# A helical minibinder against a Diversisporales BTB domain protein

The surface this binder covers is a mostly helical stretch near the N-terminus of a BTB domain-containing protein from Diversisporales, where hydrophobic and aromatic side chains lie among lysines and arginines. The 85-residue binder lays two helices across it.

Target sequence: MSTRQRKNLPSINQRIRKFRVKSSHIGRKLIDGNPITSYLIEKLHLIGYQYYNDKSTSFAELRVEGITRTFWIHKEFLVLQSNFFHEIFNDKNIGTVINITVPSPGTFESILEYLYDGNEEKWYDTFTTENWNSVWENISYLELGSKARAICISFCENQIN

Starting binder: MKQDVAEQLYQVAIGDLKEDIEELEELIEEIEEELESLDDDDDDDDDEEYLEEVLEEFESDYESMTSFLSYLRRRFRRYRRRRRR

The two are predicted to dock like this:
């Protein structure tokens, strides 16, 4: 005998599934270990377009060996996503000009932009068969999180097909 | 430019979390209502068990999210005090 209830169970199930996806970054353990960090990174990526390379809001100039342009950076976008930058900004004696060397200067700028906007598709589209290993070297050197690694691994896997 | 990064970050994070908590409160209420409508029908035992499991999950999420909101509010308050001196 079928139920005669007024409720529409499929409708509530769709809302349940949608909320579970949304809440996965708030109340669950992530591969990187800290759900607070993942939530804050998500929100940083929502606002990052306003701040990327914006001198008026930046406290530091980043100079990278092998790159002639300068970058106006904000520690909030870097320290949660890169242990390399976390260590740099943990030094209380750093000045307003920061000089670094990276394994592959040619792929650094696209990584920096990704750290601000979180646009995985745009960043993935900068990878080529010639440069993906260089991107991987920078990811490893900067000690980026599992999301950045997964994007690069996805490119490698797609090359097999 | 307008706000510094940290100020905007906390405002957005707190605002969005409040909205998510409100949505969760509504879902919990709707699940409780659905469970009341199903409790006397033997044909709905699998649906009832499912919704009871979801309800327990969401009630736990509610406690975690409200604790997280309190944490963010404390961090933001602390940040604003340090920025002023």
């Amino acid at each position: 005998m079928s139920t005669r209830q007024r409720k529409n169970l499929p409708s509530i199930n769709q809302r349940i599934r949608k909320f579970r996806v949304k809440s996965s970054h708030i109340g669950r353990k992530l591969i990187d270990g800290n759900p607070i960090t993942s939530y804050l990174i998500e929100k940083l990526h929502l606002i990052g377009y306003q701040y990327y390379n914006d001198k008026s809001t930046s406290f530091a100039e980043l100079r990278v060996e092998g790159i002639t342009r300068t970058f106006w950076i904000h520690k909030e976008f870097l320290v949660l996503q890169s242990n390399f930058f976390h260590e740099i900004f943990n030094d209380k004696n750093i000045g307003t000009v920061i000089n670094i060397t990276v394994p592959s200067p040619g792929t650094f700028e696209s990584i920096l932009e990704y750290l601000y906007d979180g646009n995985e598709e745009k960043w993935y589209d900068t990878f080529t068969t010639e440069n993906w290993n260089s991107v991987w070297e920078n990811i490893s050197y900067l000690e980026l999180g599992s999301k950045a690694r997964a994007i690069c691994i996805s490119f490698c896997e797609n090359q097999i097909n | 430019m307008k706000q510094d990064v940290a100020e905007q970050l906390y405002q957005v994070a707190i605002g969005d979390l409040k909205e998510d908590i409100e949505e969760l409160e509504e879902l919990i209420e709707e699940i409780e209502e659905e469970l009341e409508s199903l409790d006397d029908d033997d044909d709905d035992d699998d649906d009832e068990e499912y919704l009871e499991e979801v309800l327990e999950e969401f009630e736990s999420d509610y406690e975690s999210m409200t604790s997280f909101l309190s944490y963010l509010r404390r961090r933001f308050r602390r940040y604003r005090r340090r920025r002023r001196r």

Everything here, structures and binding outcomes alike, is predicted in silico rather than measured. Each design is made from the incumbent, the best so far, and compared with it. Substitutions are always in the binder, and target residues are marked as such.

## A13->P + L51->F + E57->K + L72->M

In the first helix, A13 lies against target Y39 and makes a backbone hydrogen bond with it. In the second, E57 pairs with target R20, L51 grazes target L9, N13 and I16, and L72 grazes target Y39 and L40.

The design ranks far lower, with no reliable pose. Proline probably disrupts the helix and lysine may repel target R20, but their effects cannot be separated.

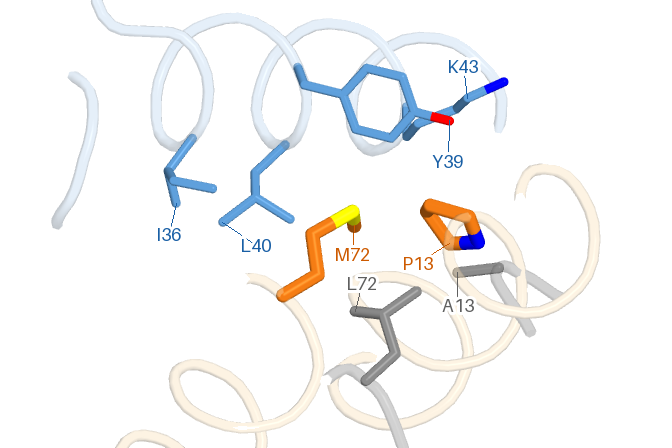
A13->P and L72->M near target I36, Y39, L40 and K43, with old side chains gray, new ones orange and target residues blue. The close-ups each come from a single predicted structure, whose polar contacts are dashed; some don't hold up in repeat predictions, and the text doesn't count them.

## Q8->H + L9->I + L27->I + F58->A

Q8 touches target I47 and hydrogen-bonds to target Y51, while L9 rests on target L40, K43 and L44. Farther along, L27 covers target R15 and F19, and F58 spans target I16, F19 and R20.

These substitutions are predicted to weaken binding. H8 and I27 keep the old contacts, I9 shifts to target L44, I47 and E76, and A58 holds nothing steadily. Losing the large ring likely costs more than new contacts from binder K2 repay.

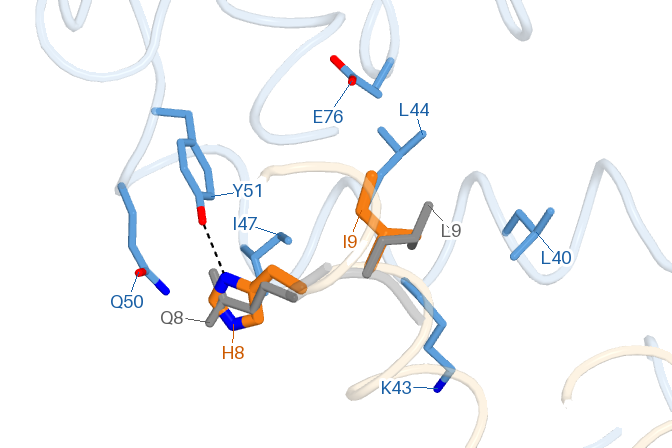
L9->I and Q8->H beside target L40, K43, L44, I47, Y51 and E76.

## V12->E + E26->D + E30->Y + F58->H

V12 leans on target K43. E26 only brushes target R15, whereas E30 forms a salt bridge with it, and F58 sits on target I16, F19 and R20.

Predicted binding is much weaker, and the binder docks differently. E12 now meets target W136 and R149, Y30 meets target F19 and K22, and D26 and H58 have no stable partner. Making positions 12 and 58 more polar may undermine the original fit.

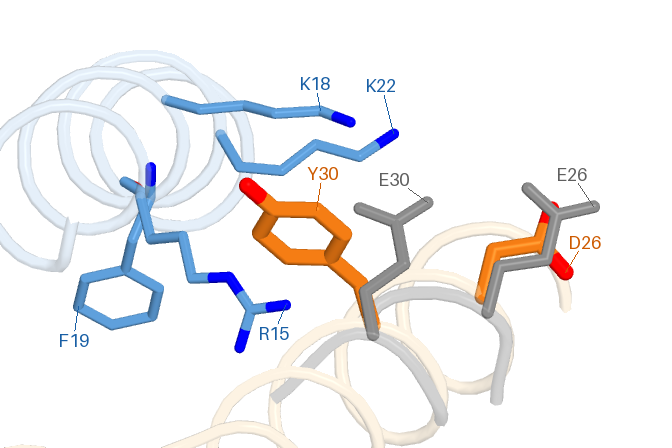
E30->Y and E26->D near target R15, K18, F19 and K22, with the old binder laid onto the new pose.

## D16->H + L51->R + Y71->T

D16 makes a salt bridge with target K43. On the second helix, L51 lightly touches target L9, N13 and I16, and Y71 rests on target I36.

This design ranks higher and becomes the incumbent. H16 stays against target K43 through a hydrogen bond, R51 hydrogen-bonds to target N13, and T71 only skims target I36. Elsewhere, binder D20, D61 and L72 add contacts with target K22, S23 and Y39, respectively. A long polar side chain may suit target N13 better than a loosely placed leucine, though no substitution is tested alone.

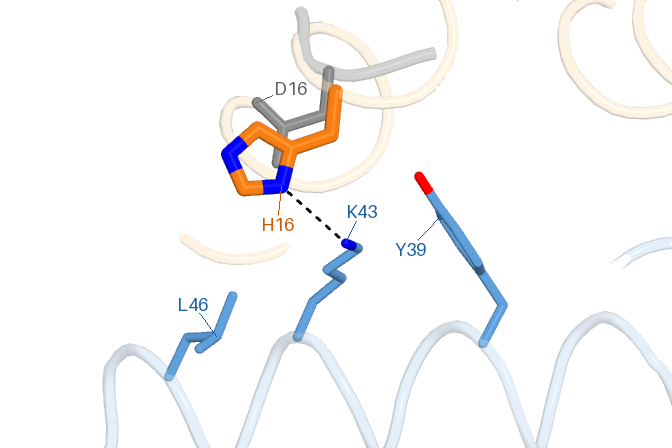
D16->H among target Y39, K43 and L46.

## D20->T + L24->A + E57->R + T71->P

D20 and E57 pair with target K22 and R20, respectively. L24 lies on target F19, and T71 sits at the fringe of target I36.

The result ranks far below the incumbent and has no dependable pose. All four are plausible liabilities: two acids disappear, one replaced by a positive charge, a hydrophobic side chain shrinks, and proline enters a helix.

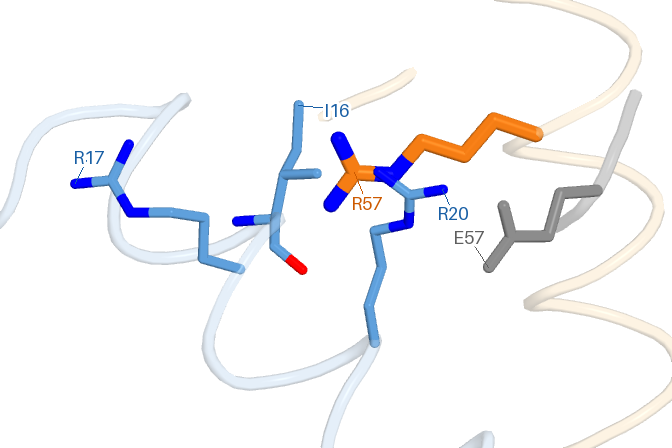
E57->R near target I16, R17 and R20, with the variant laid onto the earlier pose.

## M1->I + K2->D + L24->S + R75->A

In the N-terminal loop, M1 has no steady partner and K2 grazes target S56. L24 contacts target F19, and R75 lies against target I36.

Binding is predicted to weaken sharply. I1, D2 and A75 make no lasting contact, and binder Q3 loses its backbone hydrogen bond to target Y51. S24 still touches target F19, but a small polar group probably covers that ring poorly.

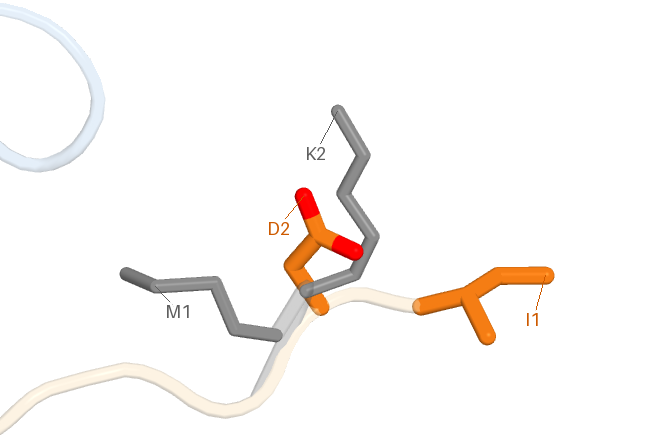
K2->D and M1->I, with the old binder laid onto the new pose and no target residue close enough to draw.

## V54->S + E57->D + D61->L

All three sit on the second helix, with V54 against target I16, E57 paired with target R20, and D61 hydrogen-bonded to target S23.

The ranking is essentially unchanged, so the incumbent stays. S54 keeps target I16 and adds a hydrogen bond to target R20, D57 preserves the salt bridge, and L61 only brushes its neighbours. Binder I31 and Y50 gain contacts while R51 loses its hydrogen bond, so gains and losses may cancel.

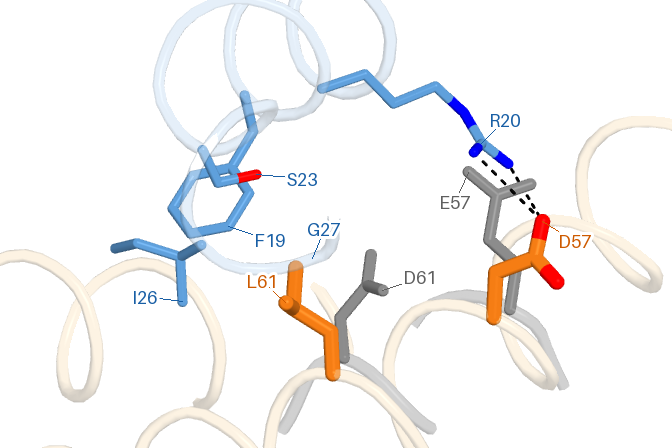
D61->L and E57->D near target F19, R20, S23, I26 and G27.

## D20->N + E34->D + Y50->K

D20 packs and pairs with target K22. The others are peripheral, E34 near target I12 and Y50 near target N13, I16 and R20.

This combination ranks much lower. N20 hydrogen-bonds to target K22 and touches target I26, but cannot form a salt bridge. D34 stays marginal and K50 finds no steady partner. Removing an acid and adding a lysine probably suits this basic patch poorly.

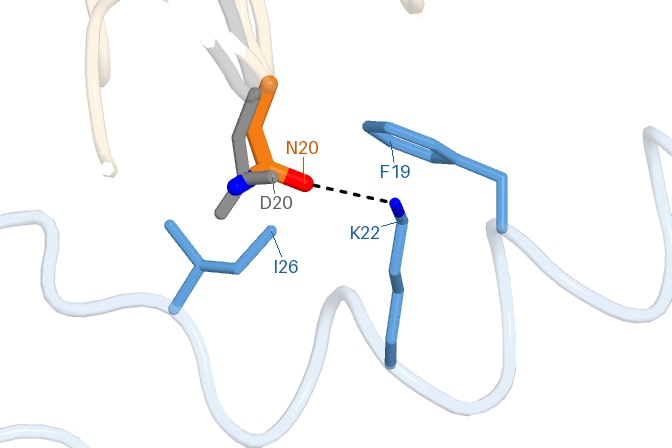
D20->N beside target F19, K22 and I26.

## D4->E + L9->F + R75->K

D4, in the loop, grazes target Y51. L9 fits against target L40, K43 and L44, and R75 touches target I36.

A large weakening of binding is predicted. E4 remains peripheral, K75 lets go of target I36, and F9 keeps only the two target leucines. Binder A13 and L72 both lose target Y39, despite new contacts from D20 and F68. The bulkier ring may unseat the first helix.

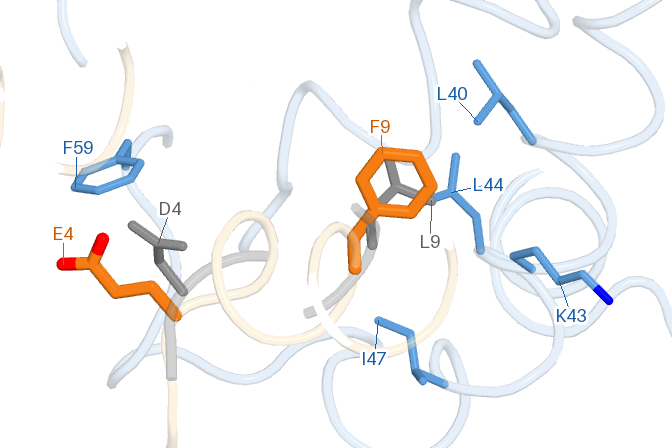
L9->F and D4->E near target L40, K43, L44, I47 and F59.

## Q8->H + L9->R + L24->A + E30->L

These first-helix residues run along the interface: Q8 at target I47 and Y51, L9 at target L40, K43 and L44, L24 at target F19, and E30 at target R15.

The design falls far down the ranking, and no pose can be trusted. R9 would bring positive charge into a hydrophobic patch beside target K43, while A24 and L30 would give up packing and an ion pair.

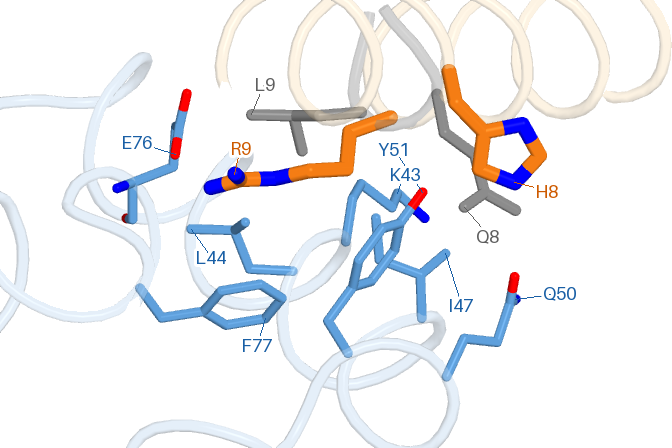
L9->R and Q8->H near target K43, L44, I47, Y51 and F77, with the variant laid onto the earlier pose.

## V5->P + Q8->H + L38->M

V5 nestles among target Y51, H74, E76 and F77. Q8 contacts target I47 and Y51, and L38 has no consistent partner.

Predicted binding weakens. H8 again reproduces the glutamine's contacts and M38 remains free, but P5 touches only target Y51 and T57. Withdrawal from that largely aromatic cluster is the likeliest cause.

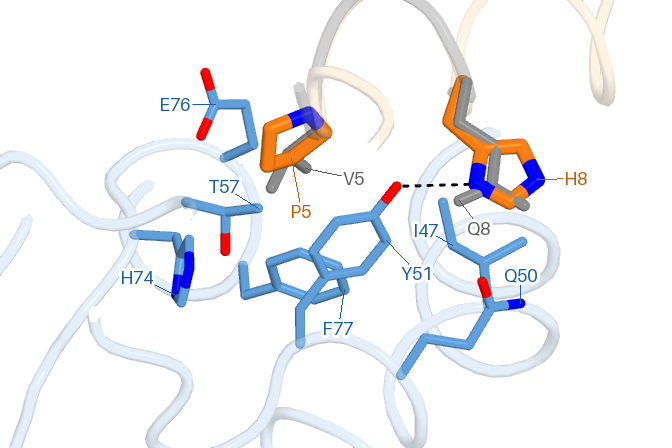
V5->P and Q8->H among target I47, Y51, T57, H74, E76 and F77.

## D20->T + L24->G + E30->D + S64->D

D20 and E30 pair with target K22 and R15, respectively. Between them L24 covers target F19, while S64 makes no steady contact.

This design ranks lower. D30 keeps its salt bridge, but T20 and G24 hardly reach their partners, and D64 just grazes target L30. Binder E23 loses target F19 and F58 loses target I16 and R20, suggesting a loosened central interface even though L27 gains target I16.

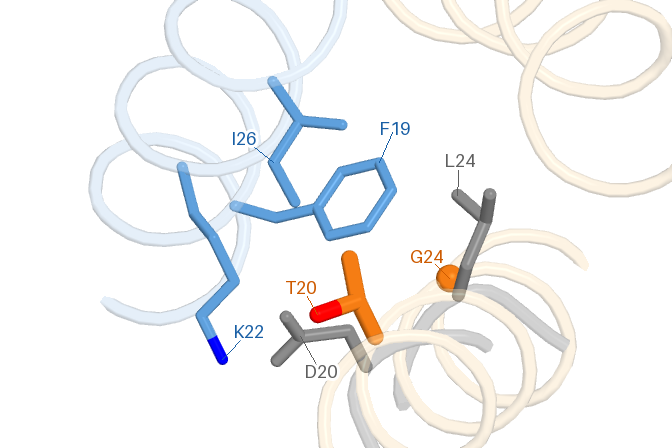
D20->T and L24->G beside target F19, K22 and I26.

## M1->S + L24->G + E30->D

M1 has no stable contact, L24 rests on target F19, and E30 pairs with target R15.

Here the ranking drops steeply, with no credible pose. Glycine removes packing and favors helices poorly, making it the natural suspect. The previous design shared G24 and D30 yet fell less, a difference the contacts do not explain.

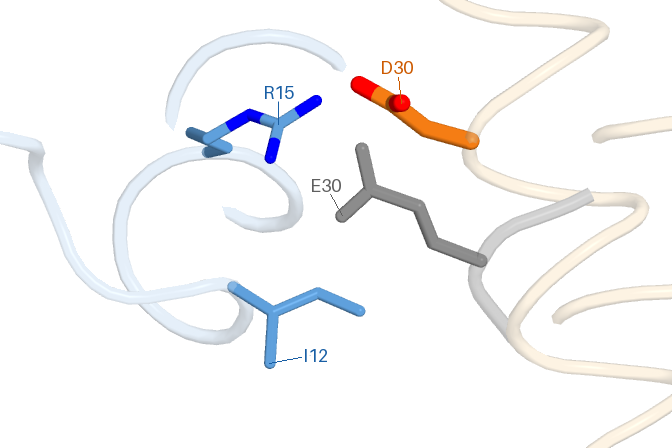
E30->D near target I12 and R15, with the variant laid onto the earlier pose.

## D4->P + E57->D + S64->E + F68->M

D4 skims target Y51, and E57 packs and pairs with target R20. S64 has no steady partner, while F68 lies on target I36 and Y39.

The substitutions are predicted to strengthen binding, and this design takes over as incumbent. P4, in a loop, stays peripheral, and D57 keeps the salt bridge. E64 pairs with target R28, while M68 adds target I26 and P35 to its contacts. Binder L72 gains target L40 as R75 loses target I36. Glutamate's reach and methionine's flexibility plausibly help, though neither is isolated.

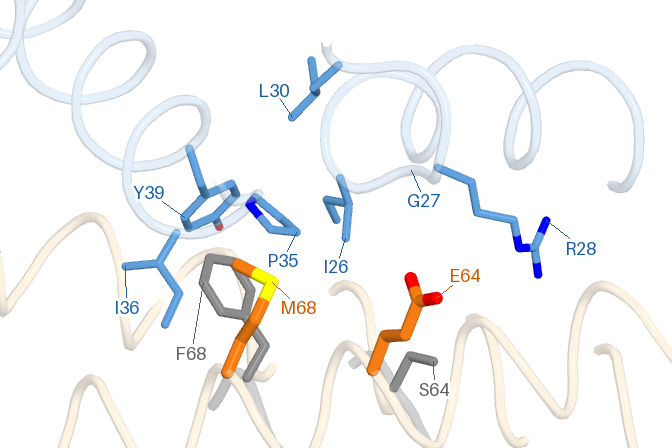
F68->M and S64->E among target I26, R28, P35, I36 and Y39.

## L9->V + V54->S + F58->V

L9 contacts target L40, K43 and L44, V54 touches target I16, and F58 bridges target I16, F19 and R20.

The design ranks far lower and yields no convincing pose. Since V54->S appeared earlier without an overall penalty, shrinking the hydrophobic side chains at 9 and 58 is the more likely cause.

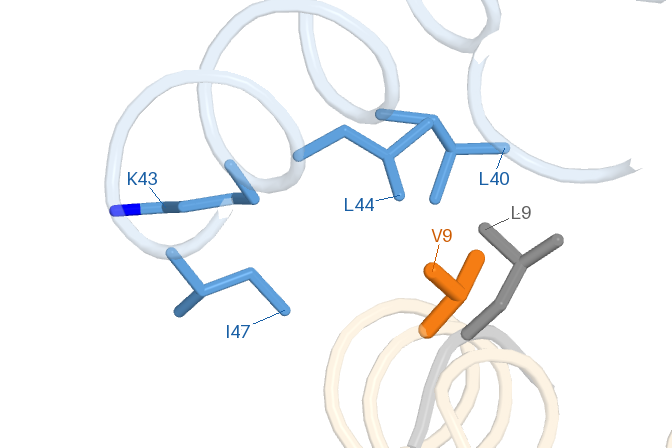
L9->V beside target L40, K43, L44 and I47.

## What this target wants from a binder

The best design carries D16->H + L51->R + Y71->T together with D4->P + E57->D + S64->E + F68->M. It ranks higher than the start, and its interface is predicted with confidence.

Final binder: MKQPVAEQLYQVAIGHLKEDIEELEELIEEIEEELESLDDDDDDDDDEEYREEVLEDFESDYEEMTSMLSTLRRRFRRYRRRRRR

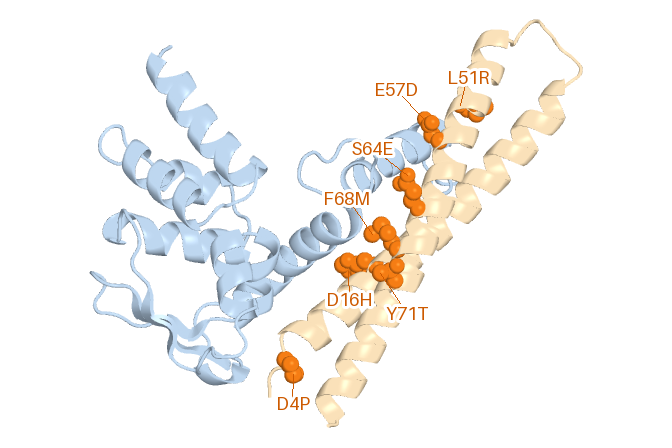
The final complex, with the target pale blue, the binder pale orange and side chains that differ from the start as orange spheres.

The predictions favor well-fitted hydrophobic side chains at the core: binder V5 in the cluster around target Y51 and F77, L9 on target L40 and L44, and L24 and F58 around target F19. Every design altering one of these ranks lower, although always alongside other substitutions. Small A13 and flexible M68 suit the region around target Y39.

Around that core, they favor acids facing the target's basic residues: binder D20 and E23 at target K22, E30 at target R15, D57 at target R20, and D61 and E64 at target R28. Position 57 accepts either acid. Hydrogen bonds also serve, from binder H16 to target K43 and from binder R51 to target N13.

The predictions argue against shrinking binder L24 or F58, reshaping L9, neutralizing D20, putting positive charge at 57, or placing proline within either helix.